# A nanobody against archaeal hypoxic response protein 1

A phenylalanine projects from a helix of archaeal hypoxic response protein 1, offering a binder an aromatic surface in the company of glutamates. Beside this helix lie a β-strand and several polar loops. Together they form the site addressed here by a 125-residue nanobody. All structures and binding effects described below are computed predictions, and none is an experimental measurement.

Target sequence: MSKVRGHMTSVVITVDENATVKQACQMMNEEGVSGLFVTSESGETGVFTDTDLLLLLSRGKPTDTKLKEVMSRDIFYVSPEASIKEAAEFIKANGVSRLFVSNNNSSGEKPEGIISVTDLIRALRDRLNFK

Starting nanobody sequence: QVQLVESGGGLVQAGGSLRLACIASGRTSIIYATAWFRQAPGKEREFVAAITSTGHPWYYGESVKGRFTISRDNAKNTVYLQMNRLKPEDTAVYFCAALLDLSLPVTPQENYDFWGQGTQVTVSS

Predicted complex (target, then binder):
């Protein structure tokens, strides 16, 4: 059974909540990632994604806006030991595009990885390839 | 038929911790997810946290993120809510609930088919 651990993206880039949208965009581009895990000294966490950036631009918000003002705090989690099927079901049921991978049930620490719809599609294509 | 029984509520000082337990019995194999909700006096019931029956996916409400941990003991058909750094605002009756339909989101209370009787948590200043 294919597991999340075998198909997740293990690179999780973090950024401080006081960074600007402009800085986040530059970091996502430089690191080749579509989302950042946003942290604070208080332990509050969030995520800032290319989708969040698109929404911001469509509403005309300034790019010097701080991430803590615009980040999503909805972070859905999955164990690296979960099956790909479980991850896909949870994504679909909850209407999200990714899950953050954590080895424990914590909600305030940097996750071990990310599994996205793109990762799941790739995992499915590999299993359907009967070569 | 599923029955859920909560335990572990009580009185605690602000900054303290409590651990709630939700013990499921009956046809527990039909449960997709177990969640905690809470209701303070005069308030609507609020989502707290959810975990699936495998224990693998989970989610936390914004007000408790970083302070609460949901976990599952498969051998005991029990879901736990570890509540740390408790605040007076956490004072509520805590309800355990079971969701059977794996196609439904975990946060709306109307998606939950079975409910416990609730356990009181009181956090004093």
């Amino acid at each position: 059974m294919s597991k999340v651990r075998g198909h997740m993206t293990s690179v999780v880039i973090t950024v401080d909540e006081n960074a600007t949208v402009k800085q986040a965009c530059q970091m996502m581009n430089e690191e080749g990632v579509s989302g950042l895990f946003v942290t604070s000294e208080s332990g509050e966490t969030g995520v800032f994604t290319d989708t969040d950036l698109l929404l911001l631009l469509s509403r005309g918000k300034p790019t010097d806006t701080k991430l803590k003002e615009v980040m999503s705090r909805d972070i859905f989690y999955v164990s690296p030991e979960a099956s790909i099927k479980e991850a896909a079901e949870f994504i679909k049921a909850n209407g999200v595009s990714r899950l953050f991978v954590s080895n424990n049930n914590s909600s305030g620490e940097k996750p071990e990885g990310i599994i996205s719809v793109t990762d799941l599609i790739r995992a499915l294509r590999d299993r359907l390839n009967f070569k | 038929q599923v029955q859920l029984v909560e335990s572990g509520g009580g009185l605690v000082q602000a900054g303290g911790s409590l651990r709630l337990a939700c013990i499921a019995s009956g046809r527990t194999s039909i449960i997709y997810a177990t969640a905690w909700f809470r209701q303070a006096p005069g308030k609507e019931r609020e989502f707290v946290a959810a975990i699936t029956s495998t224990g693998h996916p989970w989610y936390y409400g914004e007000s408790v993120k970083g302070r609460f941990t949901i976990s599952r003991d498969n051998a005991k058909n029990t879901v736990y809510l570890q509540m740390n750094r408790l605040k007076p605002e956490d004072t509520a009756v805590y309800f355990c609930a079971a969701l059977l339909d794996l196609s439904l989101p975990v946060t709306p209370q109307e998606n939950y088919d079975f409910w416990g009787q609730g356990t009181q948590v009181t956090v004093s200043s």

Residues are numbered sequentially along each chain, without an antibody numbering scheme. In the starting model, the nanobody's CDR2 loop runs along the target's strand, pairing backbone to backbone with Tyr77 and Ser79, and also reaches Glu86 and Phe90 on the helix. CDR3 meets the helix at Glu89 and Asn94, while framework residues engage the loops around target Arg73 and Asn105.

Each mutant carries one substitution and is compared with the parent, the best design at that point. The substituted residue always belongs to the nanobody.

## His56→Gln

His56→Gln, in CDR2, is predicted to impair binding severely. The histidine makes a backbone hydrogen bond with target Ser79, lies against Ser79, Glu81, Ala82 and Glu86, and hydrogen-bonds to Glu86. Glutamine preserves the backbone pairing and adds a hydrogen bond to Ser79, but loses touch with both glutamates. A flexible amide appears to be a poor replacement for the imidazole ring on this acidic patch.

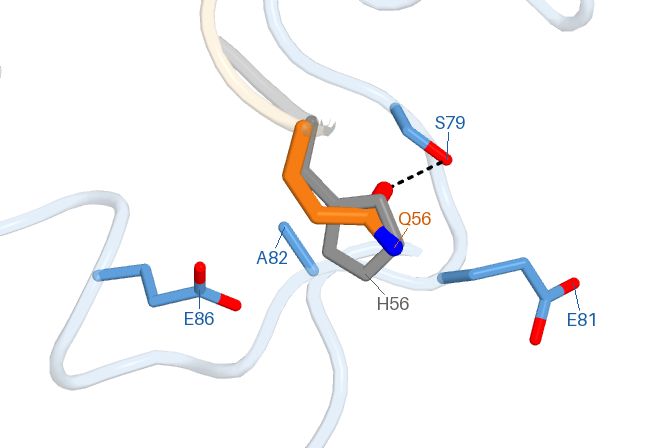
His56→Gln beside target Ser79, Glu81, Ala82 and Glu86, with the old side chain in gray, the new one in orange and target residues in blue. Only one of the repeated predictions is pictured each time, with dashes for its possible hydrogen bonds; the discussion ignores those that don't recur across predictions.

## Tyr59→Arg

Predicted binding also falls sharply with Tyr59→Arg. This CDR2 tyrosine hydrogen-bonds to target Asp74 and rests against Asp74, Ile75 and Phe76, whereas the mutant cannot be placed reliably on the target. Arginine could in principle pair with the aspartate, but it gives up the aromatic ring and may be repelled by nearby target Arg73.

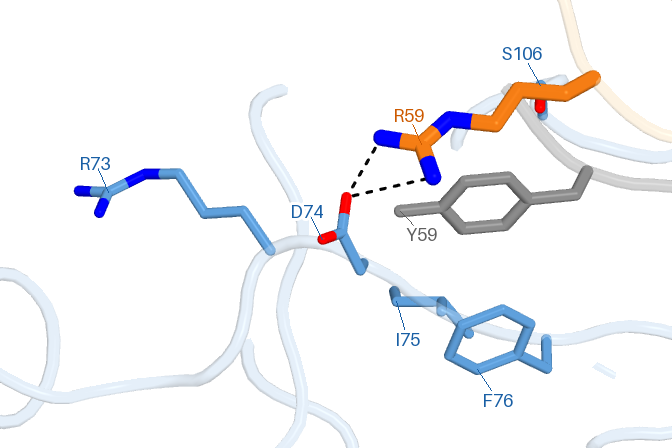
Tyr59→Arg with target Arg73, Asp74, Ile75 and Phe76.

## His56→Val

His56→Val is predicted to impair binding greatly, and the model settles on no dependable complex. Valine is short and branched, with no side-chain donor for target Glu86. Taken with the glutamine mutant, this suggests that the position needs both the shape and the hydrogen bonding of histidine.

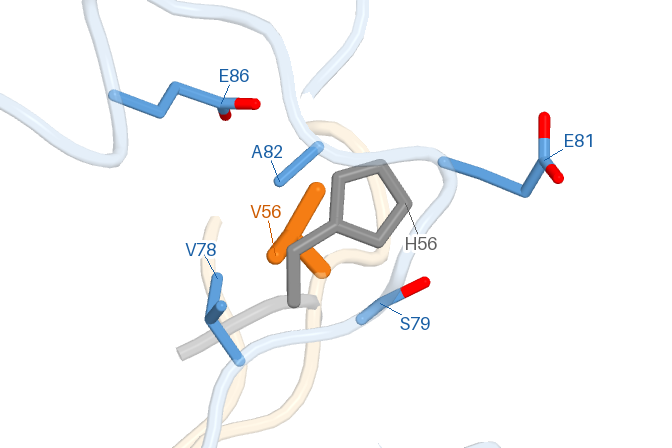
His56→Val with target Val78, Ser79, Glu81, Ala82 and Glu86.

## Leu104→Asp

In CDR3, Leu104→Asp brings a large predicted loss of binding. The leucine only grazes target Ala93, and the mutant's placement is uncertain, so lost contacts explain little. One possibility is that a carboxylate is unwelcome near a helix that already carries Glu86 and Glu89.

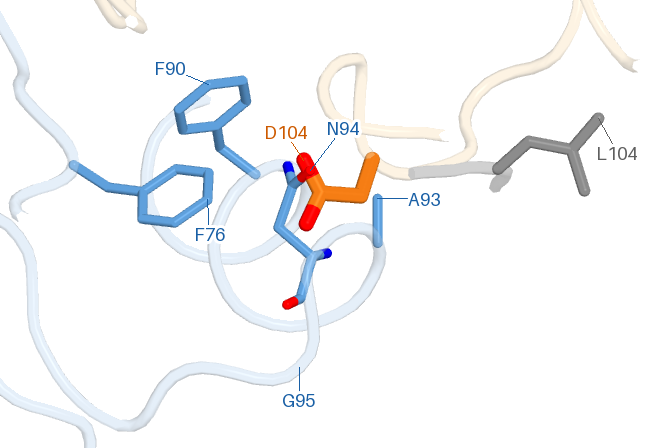
Leu104→Asp overlaid on the parent's pose, near target Phe90, Ala93 and Asn94.

## Gly55→Leu

Gly55→Leu is predicted to weaken binding drastically. The glycine, in CDR2, has only a marginal contact with target Asn105, yet the mutant yields no trustworthy binding geometry. Glycine can adopt backbone angles that are costly for other residues, and it may allow the turn that positions nanobody Thr54 and His56.

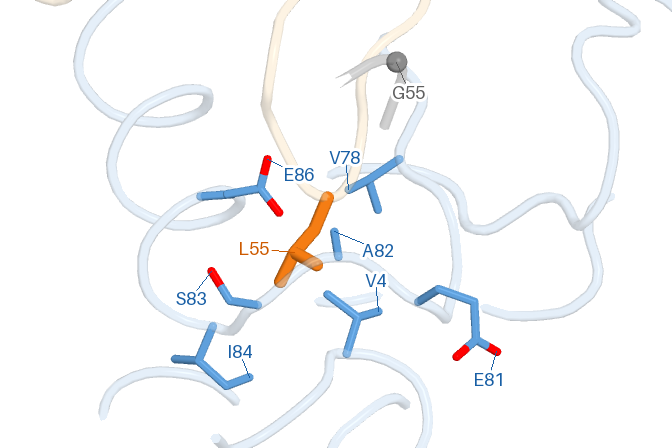
Gly55→Leu overlaid on the parent's pose, near target Val78, Glu81, Ala82 and Glu86.

## Trp58→Asn

With Trp58→Asn, the model predicts a severe impairment of binding. This CDR2 tryptophan pairs its backbone with target Tyr77 and spreads over Tyr77, Val78, Ser79, Ser102, Asn104 and Asn105. The mutant has no well-defined position on the target. A small amide probably cannot replace an indole that bridges strand and loop.

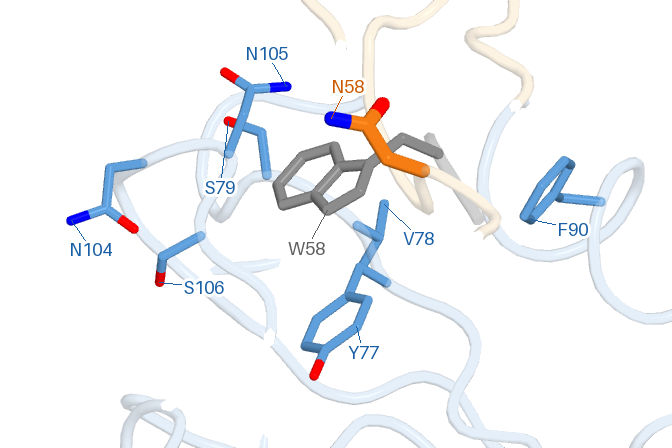
Trp58→Asn overlaid on the parent's pose, with target Tyr77, Val78, Ser79, Asn104 and Asn105.

## Trp58→Tyr

The more conservative Trp58→Tyr is likewise predicted to impair binding heavily, again leaving the complex unresolved. Aromatic character alone is evidently insufficient. Both substitutions at this position point to a need for the size and outline of the fused ring.

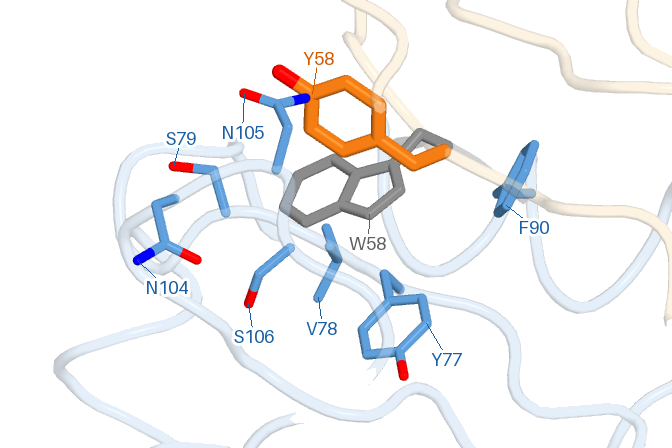
Trp58→Tyr overlaid on the parent's pose, with target Tyr77, Val78, Ser79, Asn104 and Asn105.

## Val106→Lys

Val106→Lys, in CDR3, causes a steep drop in predicted binding. The valine makes a hydrogen bond through its backbone to target Asn94, while the mutant finds no convincing pose. Lysine has the same backbone groups, so the side chain is the likely cause: it would bring a charge close to the nonpolar rings of target Phe76 and Phe90.

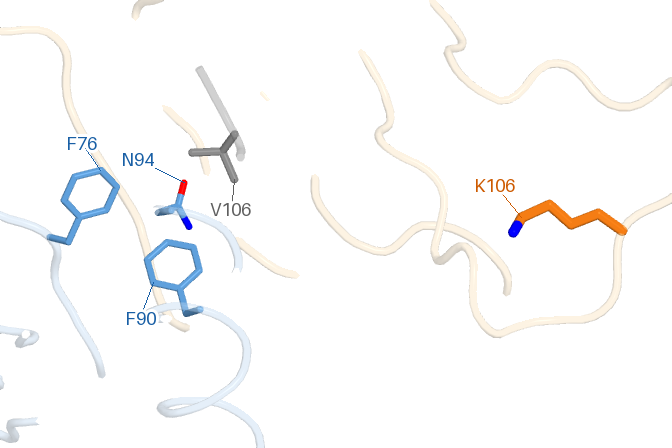
Val106→Lys overlaid on the parent's pose, with target Phe76, Phe90 and Asn94.

## Val106→Ile

Val106→Ile is predicted to improve binding. The backbone hydrogen bond to target Asn94 survives, and the side chain now nestles against Phe76 and Phe90. Isoleucine keeps valine's β-branch and adds one carbon, apparently enough to reach both rings without the charge that lysine brings. This mutant becomes the parent.

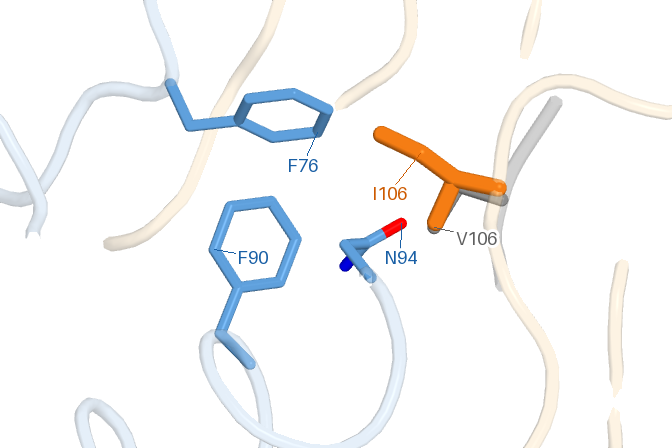
Val106→Ile with target Phe76, Phe90 and Asn94.

## Gly55→Leu alongside Ile106

Introduced into the new parent, Gly55→Leu is again predicted to impair binding severely. This time the model shows what shifts. The leucine merely brushes target Ser79, while nanobody Thr52 loses its packing on Phe90, Thr54 loses its packing on Glu86, and His56 loses its backbone bond to Ser79. The spread of these losses supports the inference that glycine maintains the shape of CDR2.

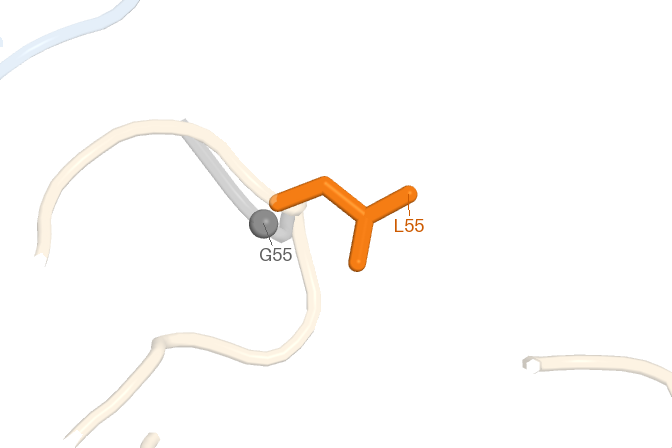
Gly55→Leu, with no target residue near enough to be drawn.

## Ile51→Val

Ile51→Val leaves predicted binding essentially unchanged. This CDR2 isoleucine only skims target Asn105, and valine makes no persistent target contact. So faint a contact seems dispensable, and the parent keeps Ile51.

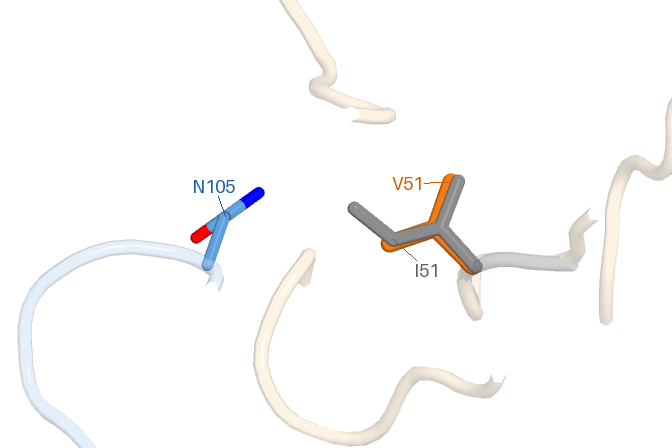
Ile51→Val near target Asn105.

## Thr54→Ser

Thr54→Ser is predicted to be about neutral for binding. Threonine both hydrogen-bonds to target Glu86 and packs against it, whereas serine keeps only the hydrogen bond. The methyl group therefore seems to contribute little. The substitution is not carried forward.

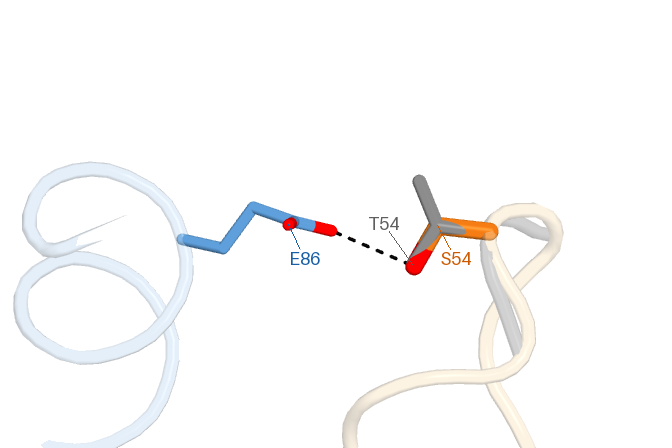
Thr54→Ser with target Glu86.

## Pro57→Asn

The CDR2 substitution Pro57→Asn is predicted to improve binding. Proline rests on target Phe90, and asparagine keeps that contact while also reaching Val78. Nanobody Thr54 stops packing against Glu86 but retains its hydrogen bond. The gain may come from the added contact or from freeing the backbone of proline's ring beside the paired strands, and this mutant cannot separate the two. It becomes the parent, carrying both Asn57 and Ile106.

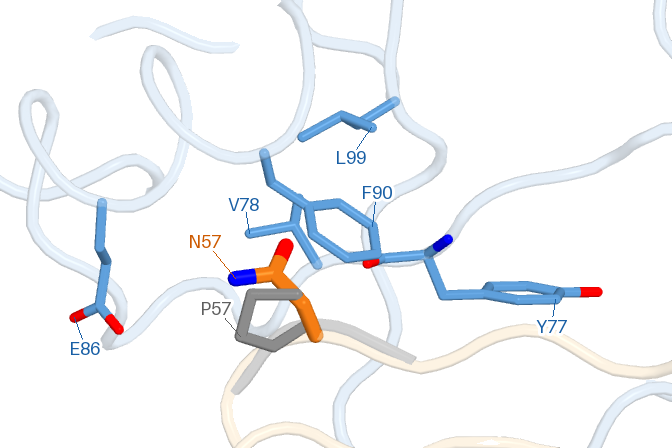
Pro57→Asn with target Tyr77, Val78, Glu86, Phe90 and Leu99.

## Ser103→Ala

Ser103→Ala, in CDR3, makes no appreciable difference to predicted binding. Both residues sit at the very edge of contact with target Ala93, which suggests that the hydroxyl has little role in recognition. Ser103 stays.

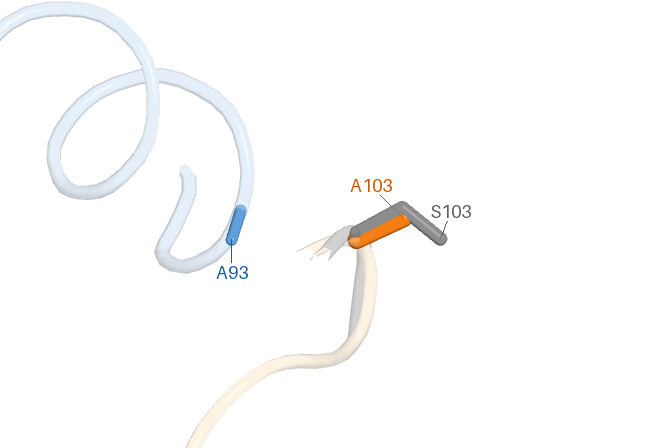
Ser103→Ala near target Ala93.

## Thr54→Asn

Predicted binding holds roughly steady with Thr54→Asn. Like threonine and serine, asparagine hydrogen-bonds to target Glu86. Elsewhere, nanobody Asn57 gains a hydrogen bond to the backbone of Tyr77 and Thr52 loses contact with Phe90, changes that may offset each other. The parent retains Thr54.

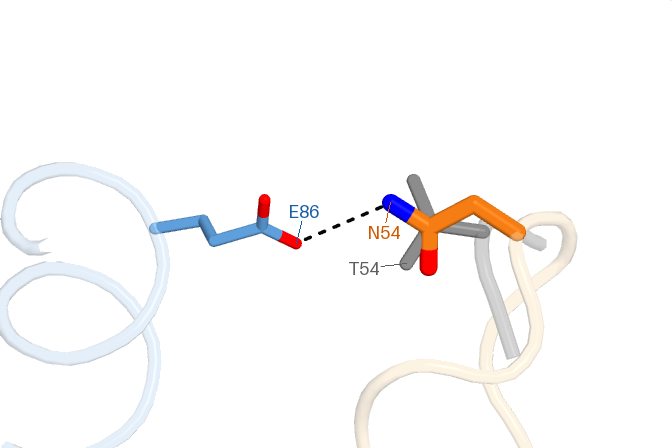
Thr54→Asn with target Glu86.

## Leu104→Arg

Leu104→Arg is predicted to leave binding much as it is. Arginine, like leucine, makes only glancing contact with target Ala93. Tolerance of a positive charge suggests that the earlier aspartate mutant suffered from its negative charge or short polar side chain more than from the absence of leucine, although the two mutants have different parents. Leu104 is kept.

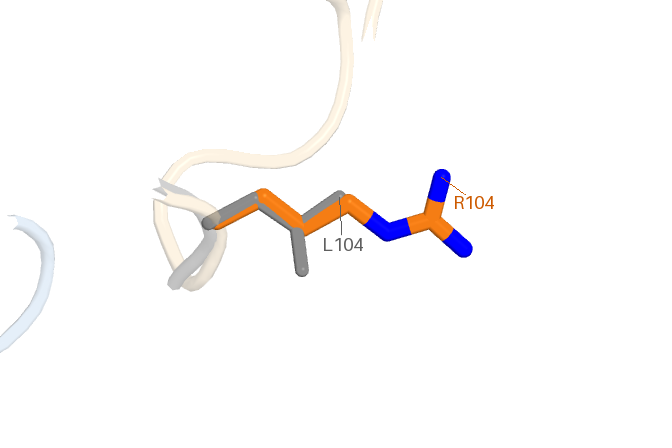
Leu104→Arg, with no target residue close enough to appear.

## The resulting design

The best design combines Val106→Ile with Pro57→Asn. It is predicted to bind far better than the starting nanobody, and its interface is modelled with confidence.

Final nanobody sequence: QVQLVESGGGLVQAGGSLRLACIASGRTSIIYATAWFRQAPGKEREFVAAITSTGHNWYYGESVKGRFTISRDNAKNTVYLQMNRLKPEDTAVYFCAALLDLSLPITPQENYDFWGQGTQVTVSS

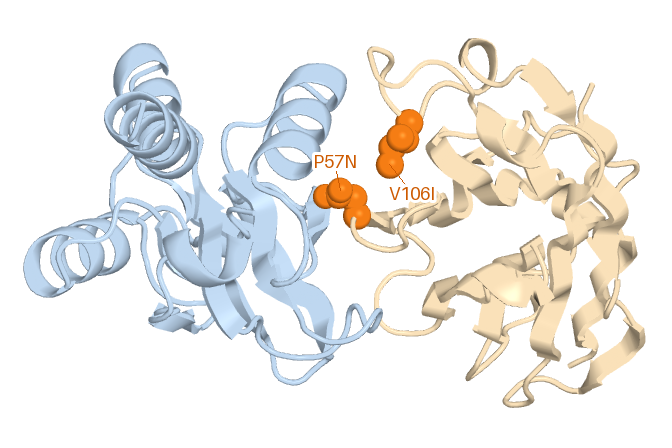
The whole final complex, with the target in pale blue, the nanobody in pale orange and the side chains that differ from the start as orange spheres.

## What the target asks of a binder

The predictions favor a CDR2 that pairs with the target's backbone at Tyr77 and Ser79 and presents closely fitted rings. These are His56 against target Glu86, Trp58 across the strand and the Asn105 loop, and Tyr59 against Asp74, Ile75 and Phe76. Binder position 55 is best left as glycine, while position 54 accepts threonine, serine or asparagine, each hydrogen-bonding to Glu86.

Around target Phe90, the models prefer fuller packing, with nonpolar Ile106 reaching Phe76 and Asn57 reaching Val78. Framework contacts, including the salt bridge from binder Glu62 to target Arg73, persist in the final model but remain untested by substitution.

Binder positions 51, 103 and 104 are peripheral and allow some variation. The changes to avoid, on these predictions, are replacing the rings at 56, 58 and 59, adding bulk at 55, and placing lysine at 106 or aspartate at 104.